Mutations of a minibinder against a Parachlamydia DUF3887 protein

A tryptophan on one of the target's helices is the most distinctive residue of this site, offering a broad aromatic face and a ring nitrogen that can donate a hydrogen bond. The target is a DUF3887 domain-containing protein from Parachlamydia, and its partner is a minibinder of 69 residues.

Target sequence: MKYLFLSIALFFASFAAPNYASADYQSLLDSTSRYVEFVNQFGSEEGGAEGSESIFAPTFRKSVNGELSDETPESFLEQMEFAKIWVGGWYAQVLNVTVSPETQSATIYYICTTKEEKAYITFAMLHFNEDNQITELTTVYNLYAGQEDLVHIN

Starting binder sequence: DEELAKLYSSEEILEGSKELKATIKSKKAKGELDEDEKEADALPPNPFFTKSWYRKLAGKAAKYIERKK

This is the structural model for those sequences.
Amino acid sequence: MKYLFLSIALFFASFAAPNYASADYQSLLDSTSRYVEFVNQFGSEEGGAEGSESIFAPTFRKSVNGELSDETPESFLEQMEFAKIWVGGWYAQVLNVTVSPETQSATIYYICTTKEEKAYITFAMLHFNEDNQITELTTVYNLYAGQEDLVHIN
Amino acid sequence: DEELAKLYSSEEILEGSKELKATIKSKKAKGELDEDEKEADALPPNPFFTKSWYRKLAGKAAKYIERKK
Repeated sequence: MKYLFLSIALFFASFAAPNYASADYQSLLDSTSRYVEFVNQFGSEEGGAEGSESIFAPTFRKSVNGELSDETPESFLEQMEFAKIWVGGWYAQVLNVTVSPETQSATIYYICTTKEEKAYITFAMLHFNEDNQITELTTVYNLYAGQEDLVHIN
Repeated sequence: DEELAKLYSSEEILEGSKELKATIKSKKAKGELDEDEKEADALPPNPFFTKSWYRKLAGKAAKYIERKK
């Protein structure tokens, strides 16, 4: 009689999926928007780290172009302060966002323009915990050709 | 020097970096940058830089602090 009970369990699982996707999707999209807004608020003249505790998990990592750069939110915020000294400020113009509820992640395609008038084309992948705080930030960027000709760098 | 930066706190490096940037701004308009200042100014100015960029910047700030002593 063991095999009869296993057969019944398989049919029950097939009806659970549709109700989770839209709520999880929207909360990840909102959390991604909060990250972009935080980056832009920090990049503004009066901006700083205000609100960071709700955005980043205490267990956090950041990588840039394949290199681990920060292992805490505090390290990342310090790096943003140093960068702001050198570039004067920035603005991230979002071109596209892709959200994956199945992996609790989002990817942002954006152009970051600095006050020193350099532009960077960037992909940032975010992973979130169950409280929608960022646990991992993976960034790949390059200089946007309008400011520097990448062909000369080769 | 990245090793020199290890002798300073994060707060000291941040303050030295602010002073170095101000000095570069002032001297750049006059064409008076020294070699270390030219190298600091040439570092790619993007908040998404690698940790090696951050260490290079901290090294330049530390060298600036030492020269002011």

Computation, not measurement, supplies every structure and every verdict on whether binding rises, falls or holds. Each step mutates the template, meaning the best binder so far, and is compared with it.

Step 1 makes F48N in a binder loop, where the phenylalanine lies against target Y110, C112, T139 and Y141. Predicted affinity is essentially unchanged, and the starting design remains the template. N48 still touches target Y141 and hydrogen bonds to Y110, so a polar contact may compensate for the lost ring.

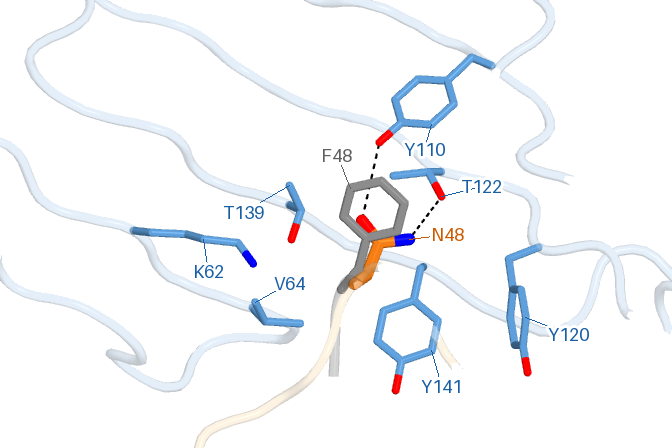
Binder F48N near target Y110, T139 and Y141, with the old side chain gray, the new one orange and target residues blue. These views use one predicted model apiece and draw its polar contacts as dashes; some don't hold up in repeat predictions, and the text doesn't count them.

Step 2 combines S10V and P47K. The serine, in binder helix 2, hydrogen bonds to target E78, and the loop proline rests on target W90. The predicted effect is neutral, and neither mutation is kept. The binder shifts, with V10 against target E78 and the K47 backbone bonded to target Y141. Gains may offset losses, which include the hydrogen bond from binder S17 to the target tryptophan, W86.

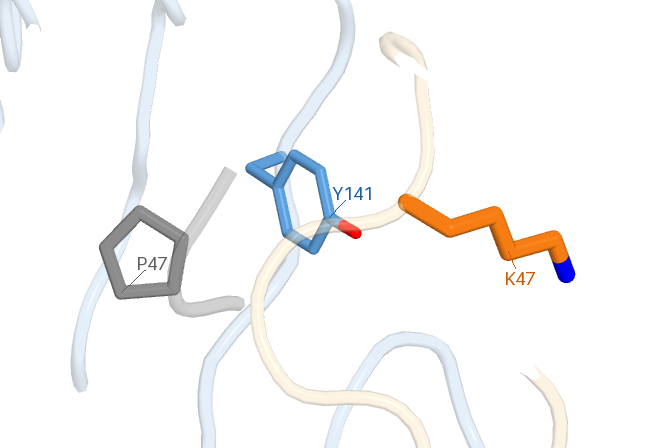
P47K beside target Y141, with the old binder laid onto the new pose.

Step 3 introduces F49M at a loop position that only grazes target K62, V64 and Q79. By the model, the variant is about as likely to bind, so the template stands. M49 reaches target F82 and A83, apparently exchanging one modest hydrophobic fit for another.

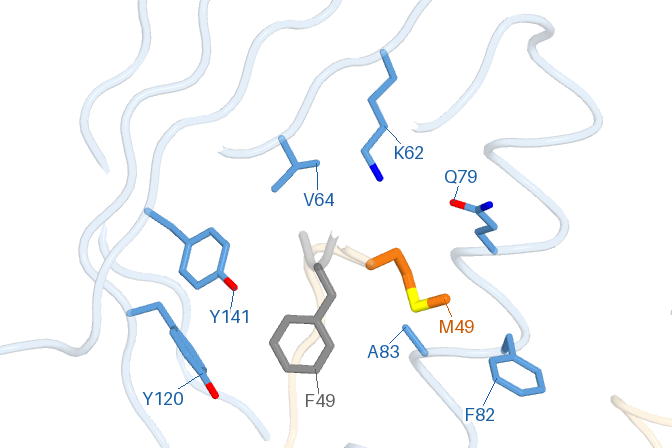
F49M among target K62, V64, Q79, F82 and A83.

Step 4 pairs N46K with F48T. Binder N46 touches target Y120, while F48 covers the target patch around Y110 and Y141. Predicted affinity decreases sharply, and the pair is dropped. The variant cannot be placed reliably on the target, so contacts cannot explain the result or assign it to either mutation.

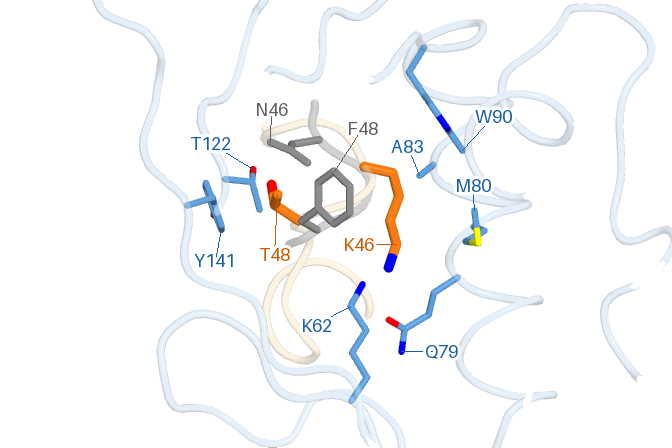
F48T and N46K, with target residues including M80, W90 and Y141.

Step 5 makes L14Y and K21F in helix 2. The leucine sits against target E81, F82 and I85. The lysine lies along target I85 and W86, bonds to the W86 backbone and forms a salt bridge with E116. The variant is predicted to bind more weakly and is set aside. Its placement is uncertain, but phenylalanine cannot supply lysine's polar interactions, and tyrosine may fit the leucine's space poorly.

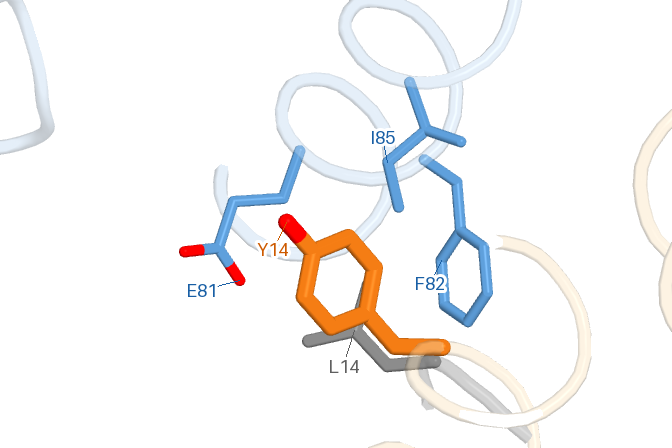
L14Y near target E81, F82 and I85, with the variant laid onto the template's pose.

Step 6 combines S10Y and N46K, replacing the serine bonded to target E78 and the asparagine beside target Y120. Predicted affinity holds level, and the template is retained. Y10 contacts target E78 and F82 and hydrogen bonds to E81, while K46 leans on target Y141. Binder S17 loses its bond to target W86, which may cancel any benefit.

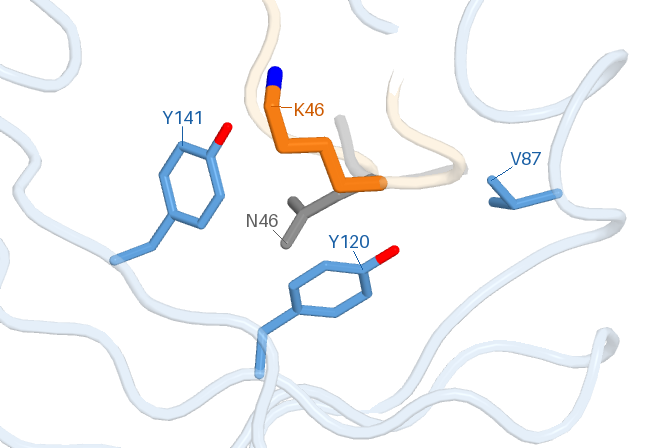
N46K with target V87, Y120 and Y141.

Step 7 makes S10H and K18R, where the serine bonds to target E78 and the lysine touches target I85. The predicted effect is strongly positive, and both mutations enter the template. H10 lies against target E78 and hydrogen bonds to E81, and R18 stays on target I85. Binder S17 also settles against target I85 and W86, suggesting a better seated helix. Neither mutation is tested alone, and a bond to E81 is unlikely to be the whole explanation, since Y10 also makes one.

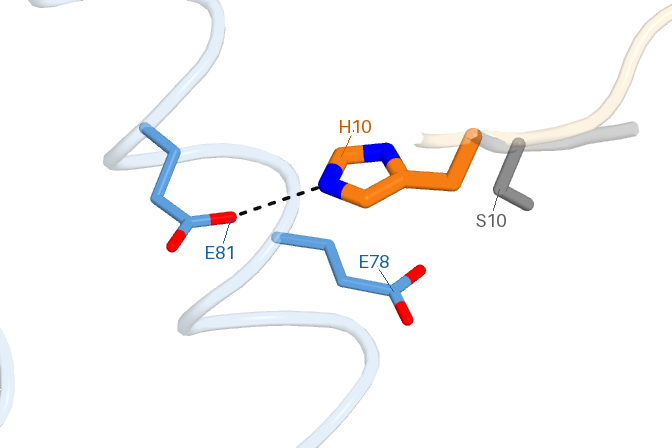
S10H beside target E78 and E81.

Step 8 tests F48T alone. In this template the phenylalanine contacts target C112, Y120, T122, T139 and Y141, and its backbone bonds to K62. The variant is far less likely to bind, by the model, and is discarded. T48 retains only the backbone bond. Threonine probably gives up the ring's packing without the compensating side-chain bond that asparagine makes in step 1.

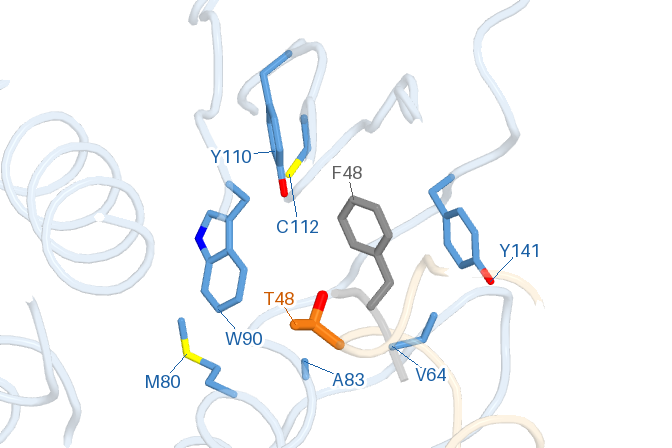
F48T amid target residues including V64, Y110, C112 and Y141.

Step 9 introduces L57I in binder helix 4, where the leucine meets target F82 and W86. Predicted affinity decreases, so leucine stays. I57 touches the same rings, but packing is lost between binder S17 and target W86 and between binder A58 and target F82. Isoleucine branches closer to the backbone, which may disturb the fit of its neighbors.

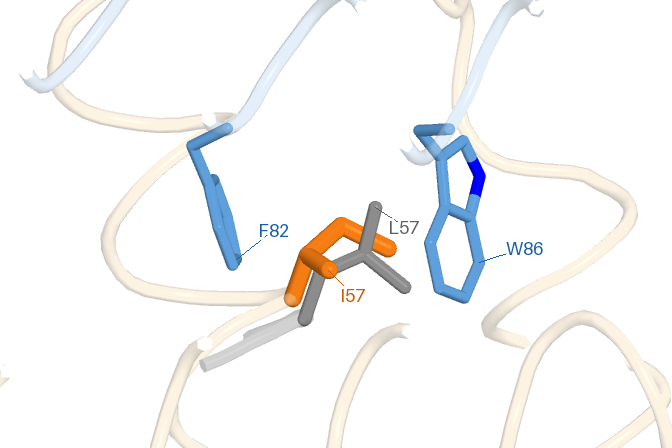
L57I against target F82 and W86.

Step 10 makes F48S, replacing the ring that spans the target surface around C112, T139 and Y141. The predicted effect is strongly negative, and the template keeps F48. S48 touches only target V64, and the backbone bond to K62 disappears. Like threonine, serine seems too short to replace either the ring's packing or asparagine's hydrogen bond, although asparagine is tested only in the starting design.

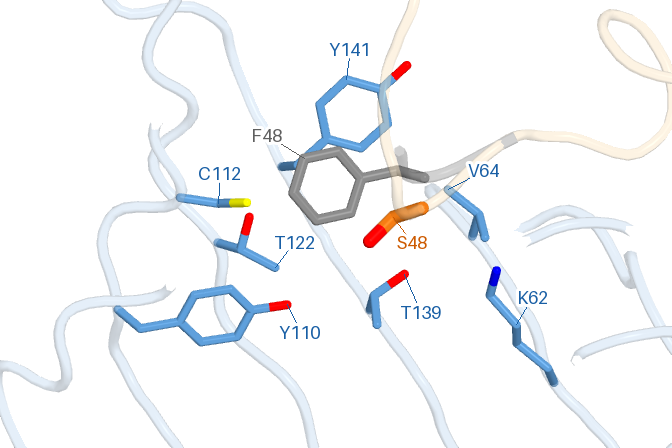
F48S with target K62, V64, C112, T139 and Y141.

Step 11 places P44A in binder helix 3, where the proline has no consistent contact with the target. This variant is predicted to bind more tightly and becomes the template. A44 rests against target W86. Removing the proline's backbone constraint may let a small side chain approach the tryptophan.

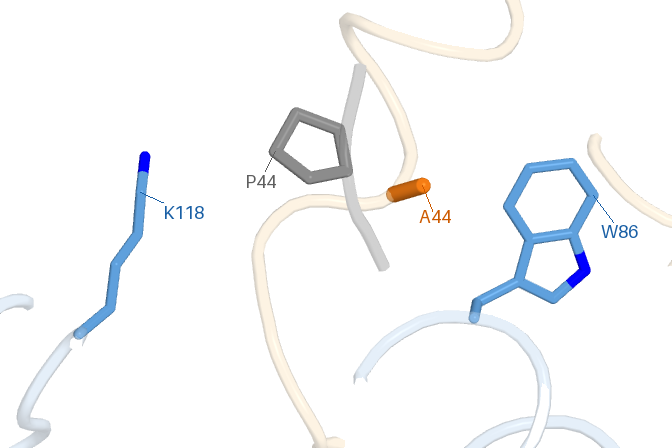
P44A near target W86 and K118.

Step 12 joins S17L and A58M. The serine touches and hydrogen bonds to target W86, and the alanine touches target F82. The predicted effect is negative, and neither is carried forward. L17 spreads over target F82, I85 and W86 without the hydrogen bond, and M58 remains on F82. Binder A44 loses contact with W86, as do binder W53 and L57 with F82, suggesting that the added bulk displaces existing packing.

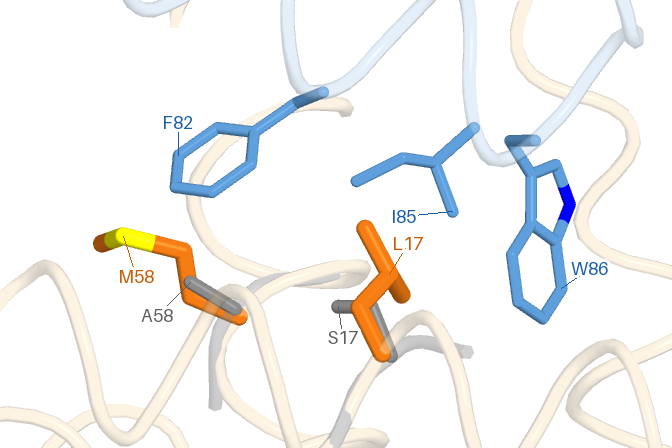
S17L and A58M around target F82, I85 and W86.

Step 13 makes A61V in helix 4, at a position with no lasting target contact. Predicted affinity increases, and the valine joins the template. V61 only brushes target W86, while binder K21 gains a hydrogen bond to the backbone of target I85. The benefit may be indirect, with valine supporting the binder residues around the tryptophan.

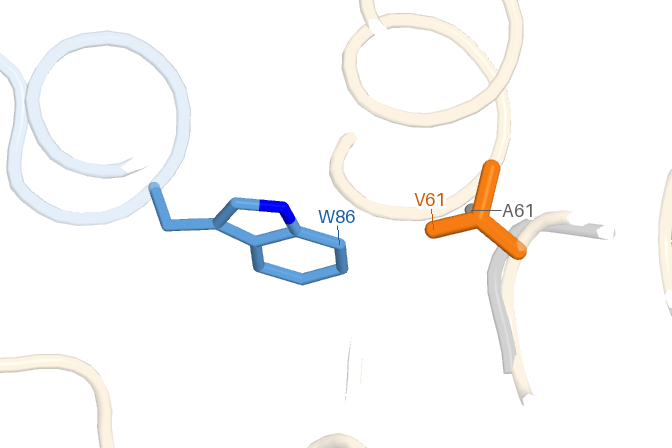
A61V near target W86.

Step 14 combines I24L and P45Q. The isoleucine, in helix 2, touches target W86, and the proline, in helix 3, touches target W86 and V87. By the model, the variant is more likely to bind, and both mutations are kept. L24 stays on target W86, and the Q45 backbone bonds to target K118. The binder loop changes partners, with P47 and F49 meeting target V87 and P47 leaving target T114 and Y120. Greater backbone freedom could account for this, but the effects of the two mutations cannot be separated.

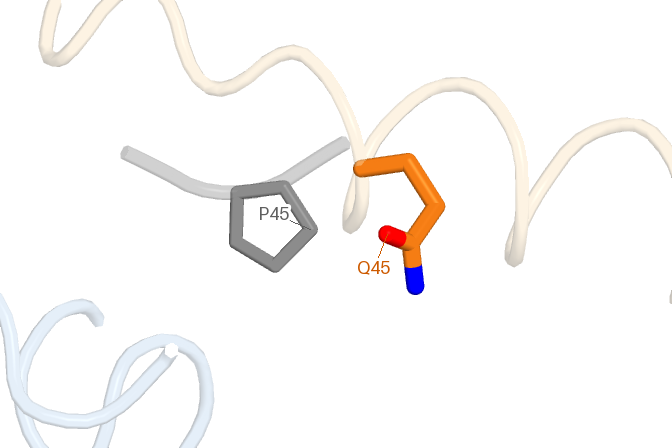
P45Q, with the old binder laid onto the new pose and no target residue close enough to be drawn.

Step 15 makes S52Q and L57F in helix 4. The serine bonds to target E67 through both backbone and side chain, and the leucine contacts target F82 and W86. The variant is predicted to bind much more weakly, leaving the template as it is. F57 meets the same rings, and Q52 keeps a side-chain bond to target E67. However, the backbone bonds from binder positions 51 and 52 to E67 vanish, along with the salt bridge from binder K51 to target E71. Either larger side chain might lever the helix away from this target strand.

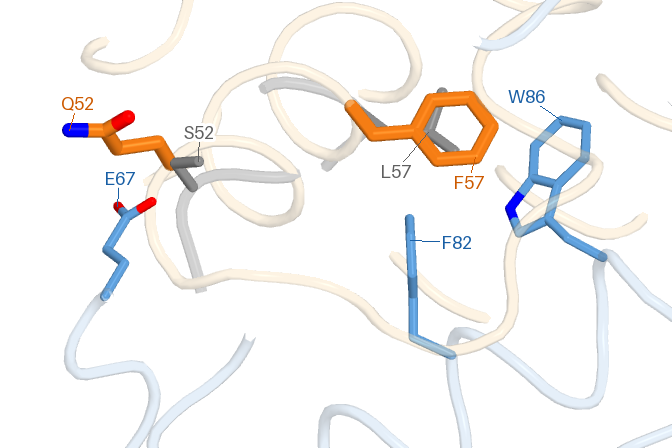
L57F and S52Q with target E67, F82 and W86.

Step 16 pairs E11K with S17L. The glutamate has no stable target contact, whereas the serine touches target I85 and W86 and hydrogen bonds to the latter. Predicted affinity decreases greatly, and the pair is rejected. K11 finds no steady partner, and L17 contacts target F82, I85 and W86 but lacks the hydrogen bond. Binder L20 leaves target W86, and binder T50 leaves target V64 and E67. Together with step 12, this casts suspicion on L17, although the charge reversal may also contribute.

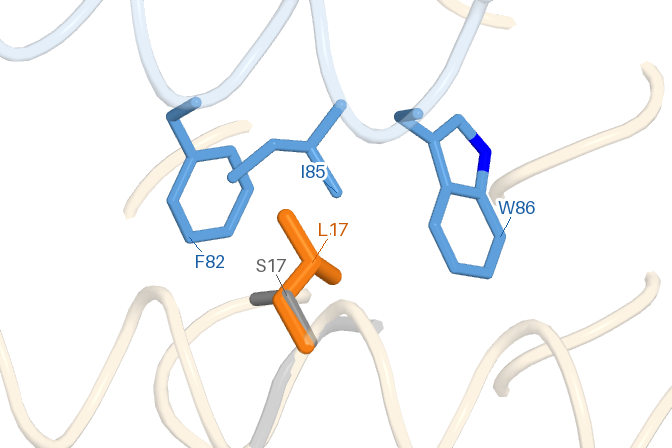
S17L against target F82, I85 and W86.

The best design overall is the template from step 14, which carries S10H, K18R, I24L, P44A, P45Q and A61V. It is predicted to bind far more tightly than the starting design, and its interface is modelled with confidence.

Final binder sequence: DEELAKLYSHEEILEGSRELKATLKSKKAKGELDEDEKEADALAQNPFFTKSWYRKLAGKVAKYIERKK

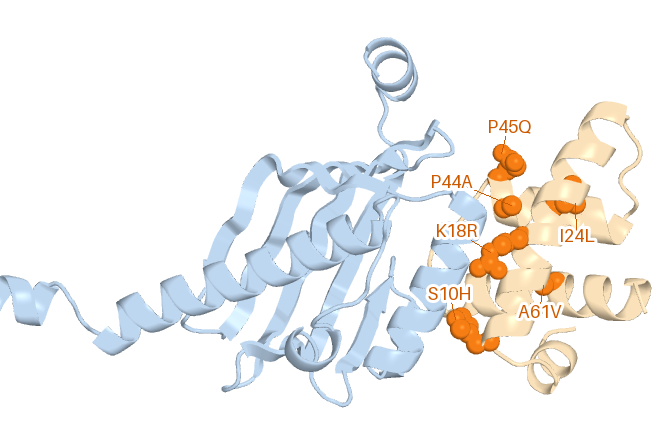
The final complex, with the target pale blue, the binder pale orange and the side chains that differ from the start shown as orange spheres.

The predictions favor a binder that surrounds target F82, I85 and W86 with closely fitting, mostly hydrophobic side chains. Binder I13, L14, L20, L24 and L57 supply aliphatic surfaces, W53 and Y54 add rings, and A44 and A58 provide small contacts, with valine preferred to alanine nearby at position 61. Binder position 17 appears to suit a small residue that can hydrogen bond to W86.

Polar contacts border this core. Binder H10, favored together with R18, bonds to target E81, binder K21 pairs with target E116, and binder K51 and S52 hold the target strand at E67 and E71. At binder position 48, the predictions support phenylalanine and tolerate asparagine in the starting design. In the final model, however, F48 bonds through its backbone to target Y141, while F49 provides the packing against target Y120 and Y141.

The clearest things to avoid in the binder are serine or threonine at position 48 and isoleucine at 57. The predictions also disfavor larger side chains at positions 14, 17, 52, 57 and 58 and phenylalanine in place of K21, although that evidence comes only from paired mutations.